Interviewer: The target is acyl carrier protein from a flowering plant: MASLFTTSVTHLPSRLTSTQFTMAEPETLKIVQTTIAKQLSIDDDETTVAPATKFVDLGADSLDTVEILMALEEQFGVSIGESGAENISTVQDAADQIQKVKAADA

The starting antibody Fv, with its heavy and light chains each numbered sequentially, is: VH: QVQLVQSGAEVKKPGSSVKVSCKASGGTFSHFATHWVRQAPGQGLEWMGGIVLILNTEDYNQRFKGRVTITADESTSTAYMELSSLRSEDTAVYYCARSRRIGRYSELVAYWGQGTLVTVSS VL: DIVMTQTPLSLSVTPGQPASISCRSSQSFVYGFRESKFHWYLQKPGQSPQLLIYFVSNRYSGVPDRFSGSGSGTDFTLKISRVEAEDVGVYYCMQIRQDILTFGQGTKLEIK

In silico complex, binder last:
């Protein structure tokens, strides 16, 4: 039985920057929103595909989510991996995971 | 192409459990859905549940109400379906089936195992 | 819960004649502008099911062009332009909605 709850602990990478939390940069988030809208054939990607929107609320099933994550990996040239993928439920989660993996590869 | 090979036929007593295996050859295992579908003698196809391993997600037909457990092992490319508290009505052929992708279409449940007969009798 | 209703449940067809099978879903997949995850299967006697038509109208590899699928919303149709002896078996429609698979009851096709 899959849990419908993740822990309330956010994934905050340990950074020594003083400017912001380690959430995805605005450019990353925008590209993620556009990619998801394209994958799900949604015409109005910014009002429907909002950062807090859950994939399930966009009508995405499990394999749609896999296809979205694969499209994001291709777009950004990264690998999310199995452990990263299972923690993604919202548009923001996907963007943050992409940002995290980009930083680790750098 | 993917081939799905299932474990052999089983004869079980009521109240026991059965675990059917489904080994996939070829292709990436974790990025696709594996489903279990049964067919009682002379009856239609009944979906039991499915798993998408890379997302660690499982979905079940509510009609089985917790009697079904679906698991998978990526290292052996093998999926499993366990059905507990067996009844005579569970006598059926059990199929595993796996999705594939063609272009942008990802939910083509196109690969099917040969089926496993489970007979539940006293 | 989705119910998939096939009509007819049984067909007896003279070789060379057309056949038509309907499938109606109690609900359609309407969120976003997503394509229907609606498929047709054939189970020949003694065999595992095989995919015939995926996403409403796309013929799977190796499926003859006498098979065609159409439909939208809640109503879908499988047509066979000229039935052949190898077409005998049970035809199932299937819909995927939110990771839940639902099969129709099946339509048995026989040769007269």
């Amino acid at each position: 039985m899959a849990s419908l709850f993740t822990t309330s602990v956010t994934h905050l990478p340990s950074r020594l920057t003083s400017t912001q939390f380690t959430m995805a940069e605005p450019e990353t988030l925008k590209i993620v929103q556009t990619t998801i809208a394209k994958q799900l054939s949604i015409d109005d990607d910014e009002t429907t595909v909002a950062p807090a929107t859950k994939f399930v609320d966009l009508g995405a099933d499990s394999l749609d989510t896999v296809e979205i994550l694969m499209a994001l990996e291709e777009q950004f040239g990264v690998s999310i991996g199995e452990s990263g993928a299972e923690n993604i439920s919202t548009v923001q989660d996907a963007a943050d995971q992409i940002q995290k993996v980009k930083a680790a590869d750098a | 192409q993917v081939q799905l090979v299932q474990s052999g036929a089983e004869v079980k007593k009521p109240g026991s459990s059965v675990k059917v295996s489904c080994k996939a050859s070829g292709g990436t295992f974790s990025h696709f859905a594996t489903h279990w579908v049964r067919q009682a003698p002379g009856q239609g196809l009944e979906w039991m549940g499915g798993i998408v391993l890379i997302l660690n997600t499982e979905d079940y037909n509510q009609r089985f109400k917790g009697r079904v457990t679906i698991t998978a092992d990526e290292s052996t490319s093998t999926a499993y379906m366990e059905l507990s508290s067996l009844r005579s009505e569970d006598t059926a052929v059990y199929y595993c089936a796996r999705s594939r992708r063609i272009g942008r279409y990802s939910e083509l449940v196109a690969y099917w195992g040969q089926g496993t007969l489970v007979t539940v009798s006293s | 819960d989705i119910v998939m209703t096939q009509t007819p449940l049984s067909l007896s067809v003279t070789p060379g004649q057309p056949a038509s099978i309907s499938c109606r879903s109690s609900q359609s997949f309407v969120y976003g502008f997503r394509e229907s995850k609606f498929h047709w299967y054939l189970q020949k006697p003694g065999q595992s099911p095989q995919l015939l038509i995926y996403f409403v109208s796309n013929r799977y590899s190796g499926v003859p062009d006498r098979f065609s699928g159409s439909g939208s919303g809640t109503d879908f149709t499988l047509k066979i332009s000229r039935v052949e002896a190898e077409d005998v078996g049970v035809y199932y429609c299937m819909q995927i909605r939110q990771d839940i698979l639902t099969f129709g009851q099946g339509t048995k096709l026989e040769i007269k």

Designer: All structures and binding outcomes here are computed predictions rather than measurements.

Interviewer: Heavy Leu53 grazes target Glu82, while heavy Glu107 rests on target Leu63, close to Asp61. What is the expected outcome of heavy L53K+E107H?

Designer: Probably much improved binding, so both mutations carry forward. Heavy Lys53 still only grazes target Glu82, but heavy His107 keeps the Leu63 contact and hydrogen-bonds to target Glu67. Heavy Tyr105 also reaches target Gln39. The pair likely eases repulsion from an acidic surface, though this mutant cannot separate their effects.

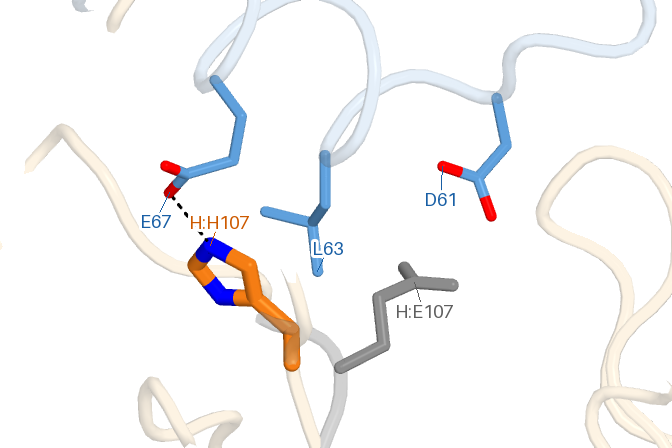
Heavy E107H, with the old side chain gray, the new one orange and target Asp61, Leu63 and Glu67 blue. Each close-up shows one of several predicted models, with close polar atoms joined by dashes; the text counts only contacts that most of the models share.

Interviewer: Heavy Phe32 brushes target Leu63, and heavy Leu55 lies against target Ser62, Thr65, Val66 and Ala85. Tell me if heavy F32L+L55T compromises binding.

Designer: Yes, predicted binding is compromised, and neither is kept. Heavy Leu32 remains peripheral, while heavy Thr55 hardly reaches target Ser62 and Val66. Threonine may be too short and polar to fill leucine's place.

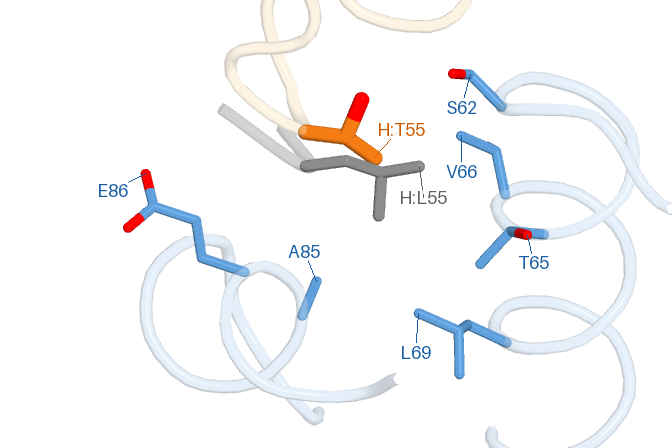
Heavy L55T beside target Ser62, Thr65, Val66 and Ala85.

Interviewer: Light Tyr31 touches target Gly59, and light Lys37 forms salt bridges with target Asp61 and Asp64. Does light Y31T+K37H compromise binding relative to the best design so far?

Designer: Yes, it is predicted to, so tyrosine and lysine stay. Neither replacement holds a steady contact with the target. Histidine is shorter than lysine and mostly neutral, which would explain the missing salt bridges, but losing the tyrosine ring may matter too.

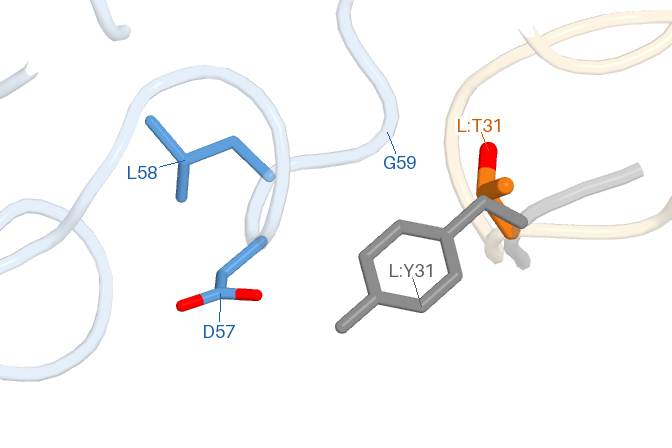
Light Y31T beside target Asp57, Leu58 and Gly59.

Interviewer: Heavy Ile54 meets target Glu82, and heavy Tyr105 meets target Gln39. Imagine a version differing only by heavy I54L+Y105Q. How would its affinity compare?

Designer: Predicted affinity is comparable, and the pair is not adopted. Heavy Leu54 touches target Val66 as well as Glu82, and heavy Gln105 hydrogen-bonds to the backbone of target Gln39. These may simply be exchanges of similar value.

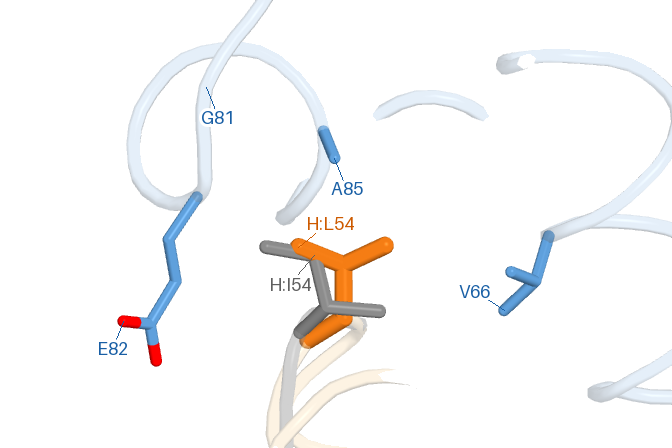
Heavy I54L among target Val66, Gly81, Glu82 and Ala85.

Interviewer: Light Gln98 skims target Val56, Gly59 and Asp61. What is the expected outcome of light Q98L?

Designer: Probably unchanged binding, so glutamine remains. Light Leu98 settles against target Gly59, whose backbone gains a hydrogen bond from light Arg34. Glycine offers little nonpolar surface, which may limit what a leucine can add.

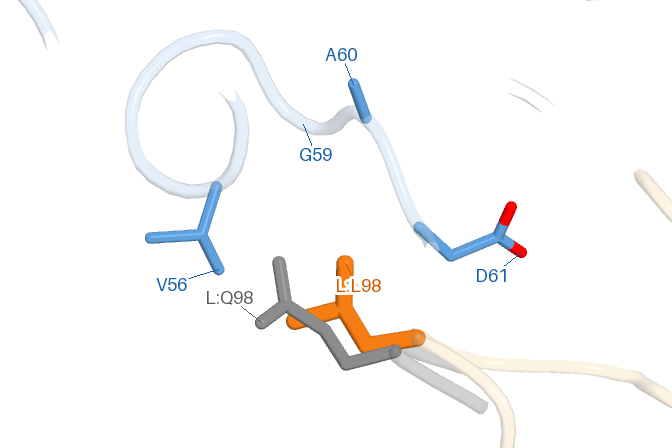
Light Q98L beside target Val56, Gly59, Ala60 and Asp61.

Interviewer: Heavy Leu55 sits against target Ser62, Thr65, Val66 and Ala85, and heavy Arg104 forms a salt bridge with target Glu74. Tell me if heavy L55W+R104H compromises binding.

Designer: Yes, severely in the prediction, and both are dropped. No reliable bound arrangement emerges, so there are no new contacts to interpret. Tryptophan may crowd the target helix, and histidine may forfeit the salt bridge.

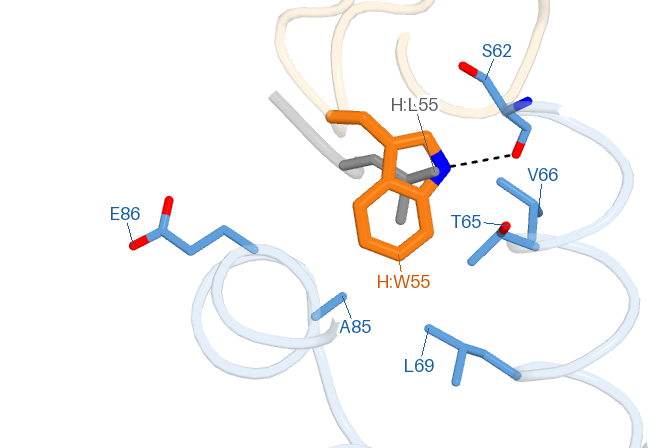
Heavy L55W with target Ser62, Thr65, Val66 and Leu69.

Interviewer: Heavy Val52 touches target Ser62 and Leu63. Light Asp99 lies against the like-charged target Asp61 and hydrogen-bonds to target Ser62 at both backbone and side chain. Does heavy V52I + light D99Q compromise binding?

Designer: Yes, predicted binding falls far below the best design so far, which stands. The antibody cannot be placed with confidence. Both replacements are larger, and either could upset a close fit around target Ser62.

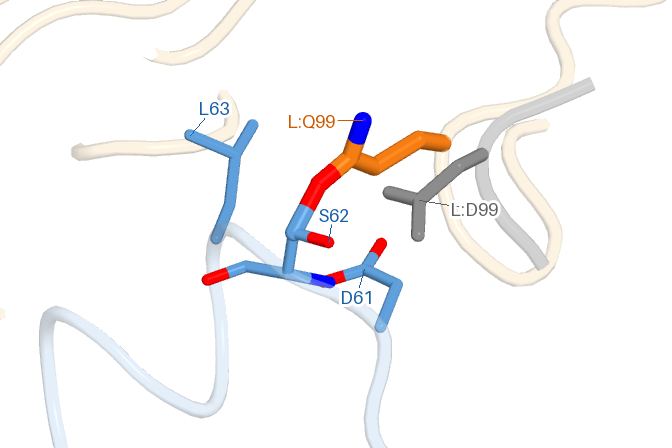
Light D99Q with target Asp61, Ser62 and Leu63.

Interviewer: Heavy His31 rests on target Val66 and Met70. With heavy H31R as the only difference, how would affinity compare?

Designer: Predicted affinity is higher, and this becomes the best design so far. Heavy Arg31 still touches target Val66, and now forms a salt bridge with Glu73 and a hydrogen bond to the backbone of Ile80. Other contacts shift, with heavy His107 switching its hydrogen bond from target Glu67 to Asp61. Arginine's reach and positive charge likely suit this acidic end of the helix.

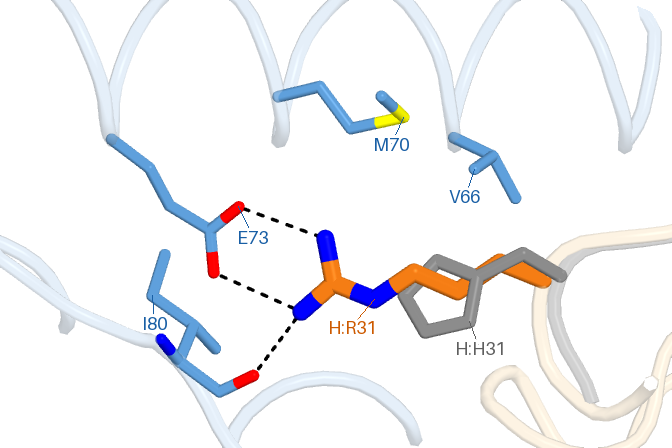
Heavy H31R among target Val66, Met70, Glu73 and Ile80.

Interviewer: Heavy Lys53 now lies against target Glu82. What is the expected outcome of reverting it with heavy K53L?

Designer: Probably diminished binding, so lysine stays. Leucine makes only glancing contact with target Glu82. This isolates a contribution from heavy Lys53, plausibly through charge attraction, although no salt bridge is modelled.

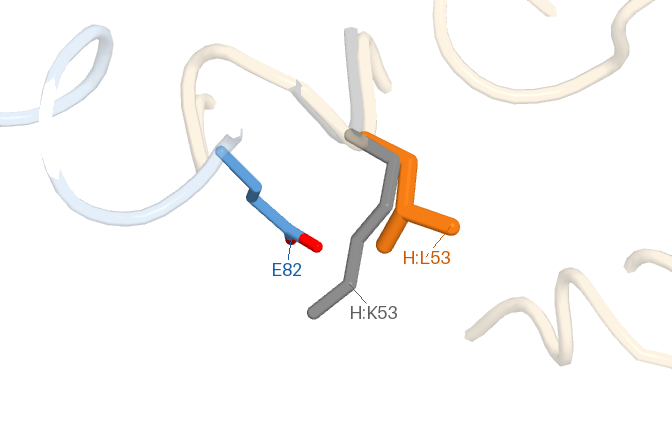
Heavy K53L beside target Glu82.

Interviewer: Heavy Ser30 has no stable target contact, while heavy Leu55 still meets target Ser62, Thr65, Val66 and Ala85. Tell me if heavy S30N+L55Y compromises binding.

Designer: Yes, predicted binding is greatly compromised, and neither carries forward. The modelled complex is too uncertain to read. A bulky, polar-tipped ring at heavy position 55 is the likelier cause, but the asparagine cannot be excluded.

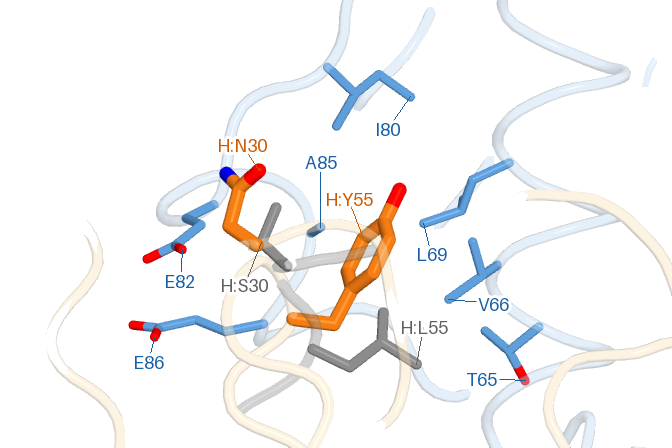
Heavy S30N+L55Y laid onto the earlier design's pose, with target Thr65, Val66, Leu69 and Ala85.

Interviewer: Heavy Ile54 contacts target Glu82, and light Phe33 contacts target Ser41. Does heavy I54W + light F33N compromise binding relative to the best design so far?

Designer: No, it is a predicted improvement, and both are kept. Heavy Trp54 spreads across target Val66, Leu69, Met70, Glu73, Ile80, Glu82 and Ala85, and hydrogen-bonds to the backbone of Gly81. Heavy Arg31 gives up its contacts with target Val66 and Ile80, and light Asn33 only brushes target Ser41. The indole ring probably helps by filling a largely hydrophobic hollow between helix and loop, though the two mutations are not separated here.

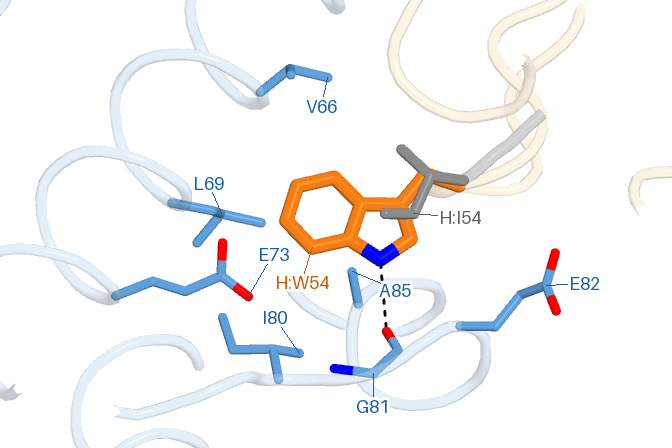
Heavy I54W among target Val66, Leu69, Glu73, Ile80, Gly81, Glu82 and Ala85.

Interviewer: Light Asp99 still hydrogen-bonds to target Ser62, next to Asp61. Imagine changing only light D99Y. How would affinity compare?

Designer: Predicted affinity is far lower, so aspartate stays. Light Tyr99 touches target Asp61, Ser62 and Leu63, and its backbone hydrogen-bonds to Asp61. However, its predecessor's hydrogen bonds to target Ser62 are gone, and heavy His107 loses hold of target Asp61. That polar network appears to be worth more than relief from charge repulsion.

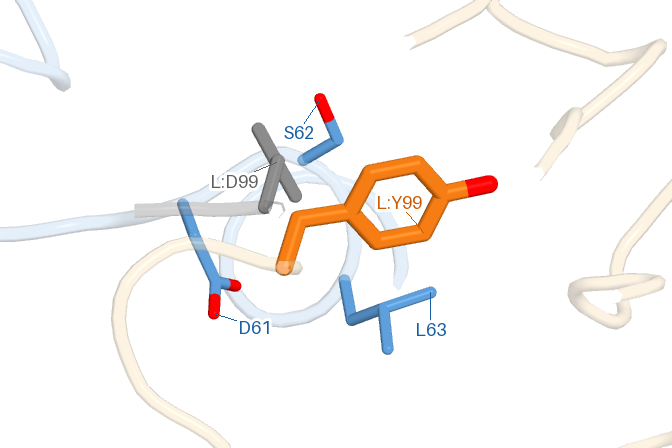
Light D99Y beside target Asp61, Ser62 and Leu63.

Interviewer: Heavy Leu55 now touches target Ser62, Thr65 and Val66, and light Asp99 hydrogen-bonds to that same serine. What is the expected outcome of heavy L55R + light D99S?

Designer: Probably much diminished binding, and the pair is set aside. No dependable complex is predicted. Extra positive charge might seem suited to an acidic target, but arginine could be costly to bury here, and serine may not reproduce aspartate's hydrogen bonds.

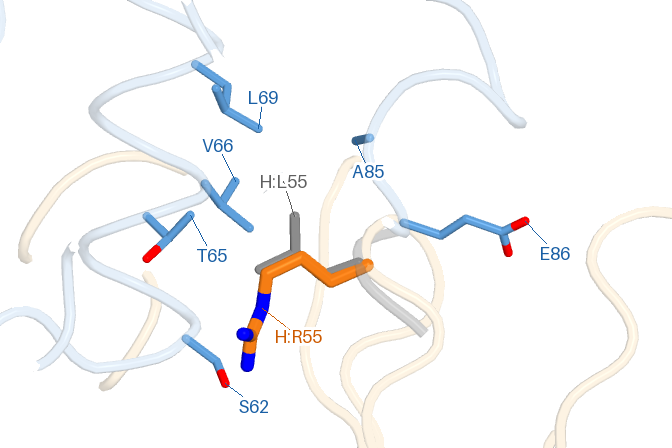
Heavy L55R laid onto the earlier design's pose, with target Ser62, Thr65, Val66 and Glu86.

Interviewer: Heavy Arg31 pairs with target Glu73, and heavy Trp54 lies between the target's Val66 helix and Gly81 loop. Tell me if heavy R31S+W54Y compromises binding.

Designer: Yes, predicted binding drops sharply, so neither is kept. Heavy Ser31 loses the salt bridge and scarcely meets the target. Heavy Tyr54 hydrogen-bonds to target Glu73, but lacks tryptophan's contacts with Leu69, Met70 and Ile80 and its bond to the Gly81 backbone. Lost charge pairing and poorer hydrophobic burial may both contribute.

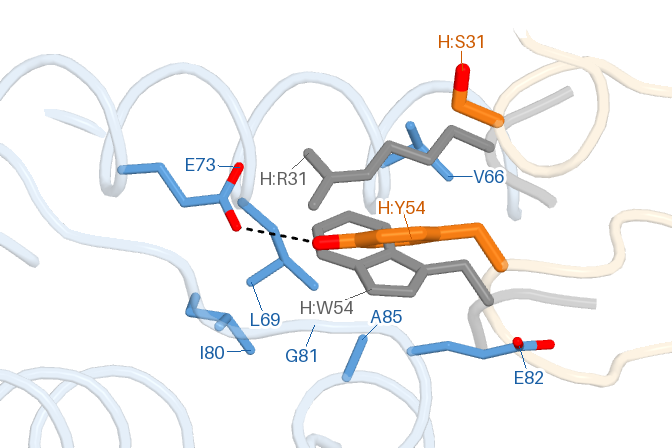
Heavy R31S+W54Y among target Val66, Leu69, Glu73, Ile80 and Gly81.

Interviewer: Heavy Leu55 rests on target Ser62, Thr65 and Val66, and light Asn33 grazes target Ser41. Does heavy L55N + light N33T compromise binding?

Designer: Yes, it is predicted to, and the best design so far stands. Heavy Asn55 touches target Ala85 and hydrogen-bonds to the backbone of Ser62, while light Thr33 bonds to the backbone of target Ser41. Those bonds apparently cannot repay the loss of leucine's packing. Heavy Ala33 also parts from target Leu63, and heavy Trp54 from target Met70.

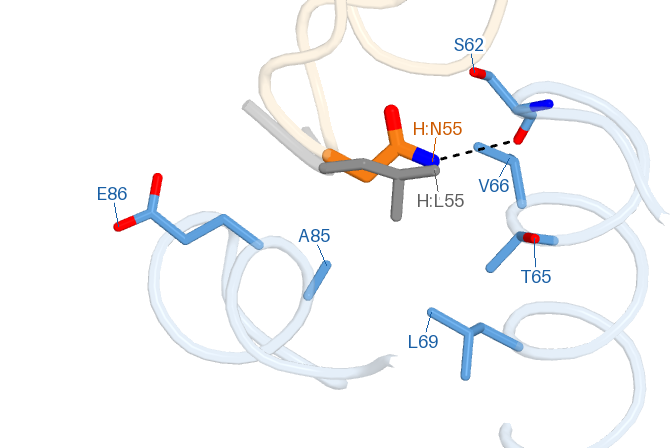
Heavy L55N beside target Ser62, Thr65, Val66 and Ala85.

Interviewer: Light Tyr31 now covers target Leu58 and Gly59 and hydrogen-bonds to the backbone of Asp57. How would affinity compare with light Y31H alone?

Designer: Predicted affinity is roughly unchanged, and tyrosine is retained. Light His31 keeps the same packing and bonds to the backbone of target Leu58 instead. Either polar ring seems able to serve this loop.

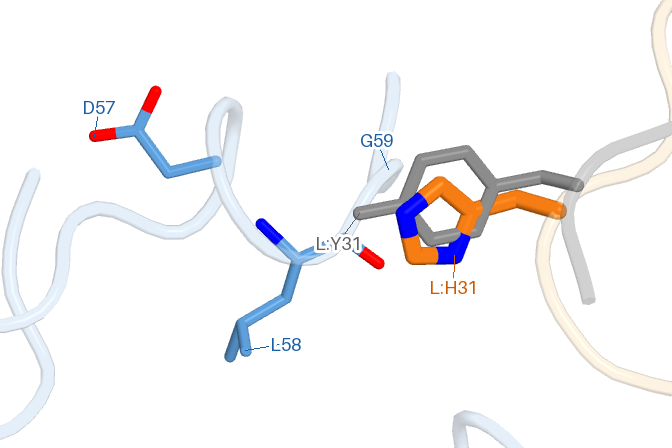
Light Y31H beside target Asp57, Leu58 and Gly59.

Interviewer: Given heavy Leu55's contacts with target Ser62, Thr65 and Val66, what is the expected outcome of heavy L55F?

Designer: Probably diminished binding, so leucine remains. Heavy Phe55 keeps target Thr65 and Val66 and reaches Leu69 and Ala85, but leaves Ser62. The contacts alone don't explain the decline; a flat ring may fit less comfortably than a branched side chain.

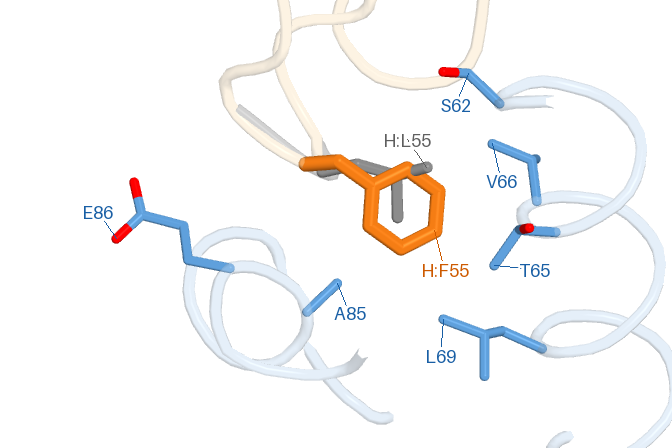
Heavy L55F among target Ser62, Thr65, Val66, Leu69 and Ala85.

Interviewer: Heavy Ser99 just reaches target Leu63. Tell me if heavy S99T compromises binding.

Designer: No, predicted binding is intact but no better, so serine stays. Heavy Thr99 sits more firmly against target Leu63, though the added methyl group probably buries too little surface to matter.

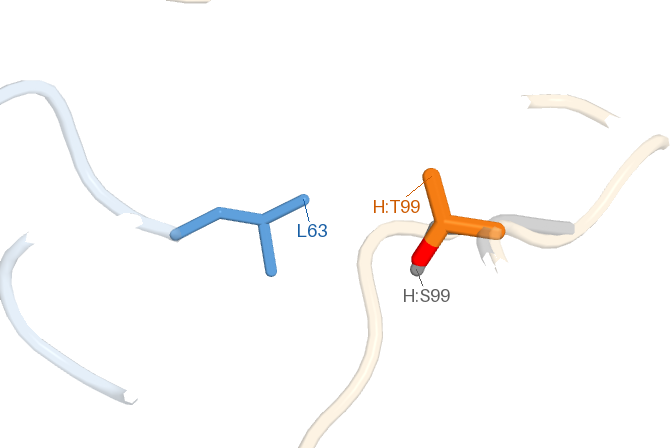
Heavy S99T beside target Leu63.

Interviewer: Which design is best overall?

Designer: The one with heavy H31R+L53K+I54W+E107H and light F33N. It is predicted to bind far better than the start, with a confidently modelled interface: VH: QVQLVQSGAEVKKPGSSVKVSCKASGGTFSRFATHWVRQAPGQGLEWMGGIVKWLNTEDYNQRFKGRVTITADESTSTAYMELSSLRSEDTAVYYCARSRRIGRYSHLVAYWGQGTLVTVSS VL: DIVMTQTPLSLSVTPGQPASISCRSSQSFVYGNRESKFHWYLQKPGQSPQLLIYFVSNRYSGVPDRFSGSGSGTDFTLKISRVEAEDVGVYYCMQIRQDILTFGQGTKLEIK

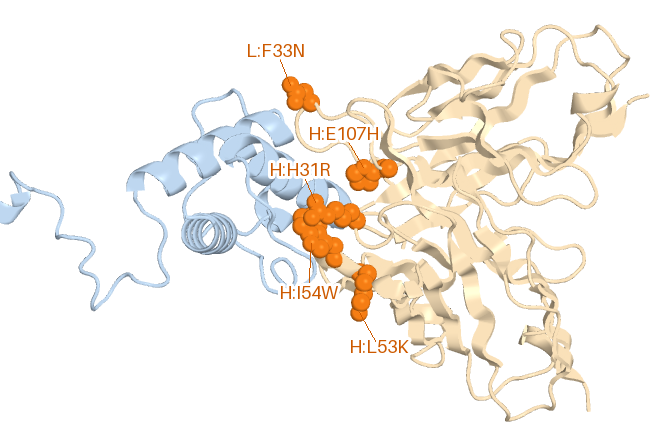
The whole final complex, with the target pale blue, the binder pale orange and side chains that differ from the start as orange spheres.

Interviewer: What does this target want from a binder?

Designer: The predictions favor a closely fitted hydrophobic center with positive and polar residues around it. Tryptophan at heavy 54 fills the hollow by target Leu69, Met70 and Ile80, while leucine at heavy 55 fits against the helix. Heavy Arg31, heavy Arg101 and light Lys37 pair with target Glu73, Glu67 and Asp61/Asp64 respectively, and lysine is preferred to leucine at heavy 53. Histidine at heavy 107 avoids placing an acid beside target Asp61. Light Asp99 is an acid worth keeping there, apparently for its hydrogen bonds to target Ser62, and light 31 accepts tyrosine or histidine.

The predictions disfavor every mutant that replaces heavy Leu55, whether with a smaller polar, aromatic or charged residue, and every mutant that replaces light Asp99, although most carry a second mutation. Added contacts at light 98 or heavy 99 bring no clear predicted gain, so the shape and placement of a side chain seem to matter more than simply touching more of the target.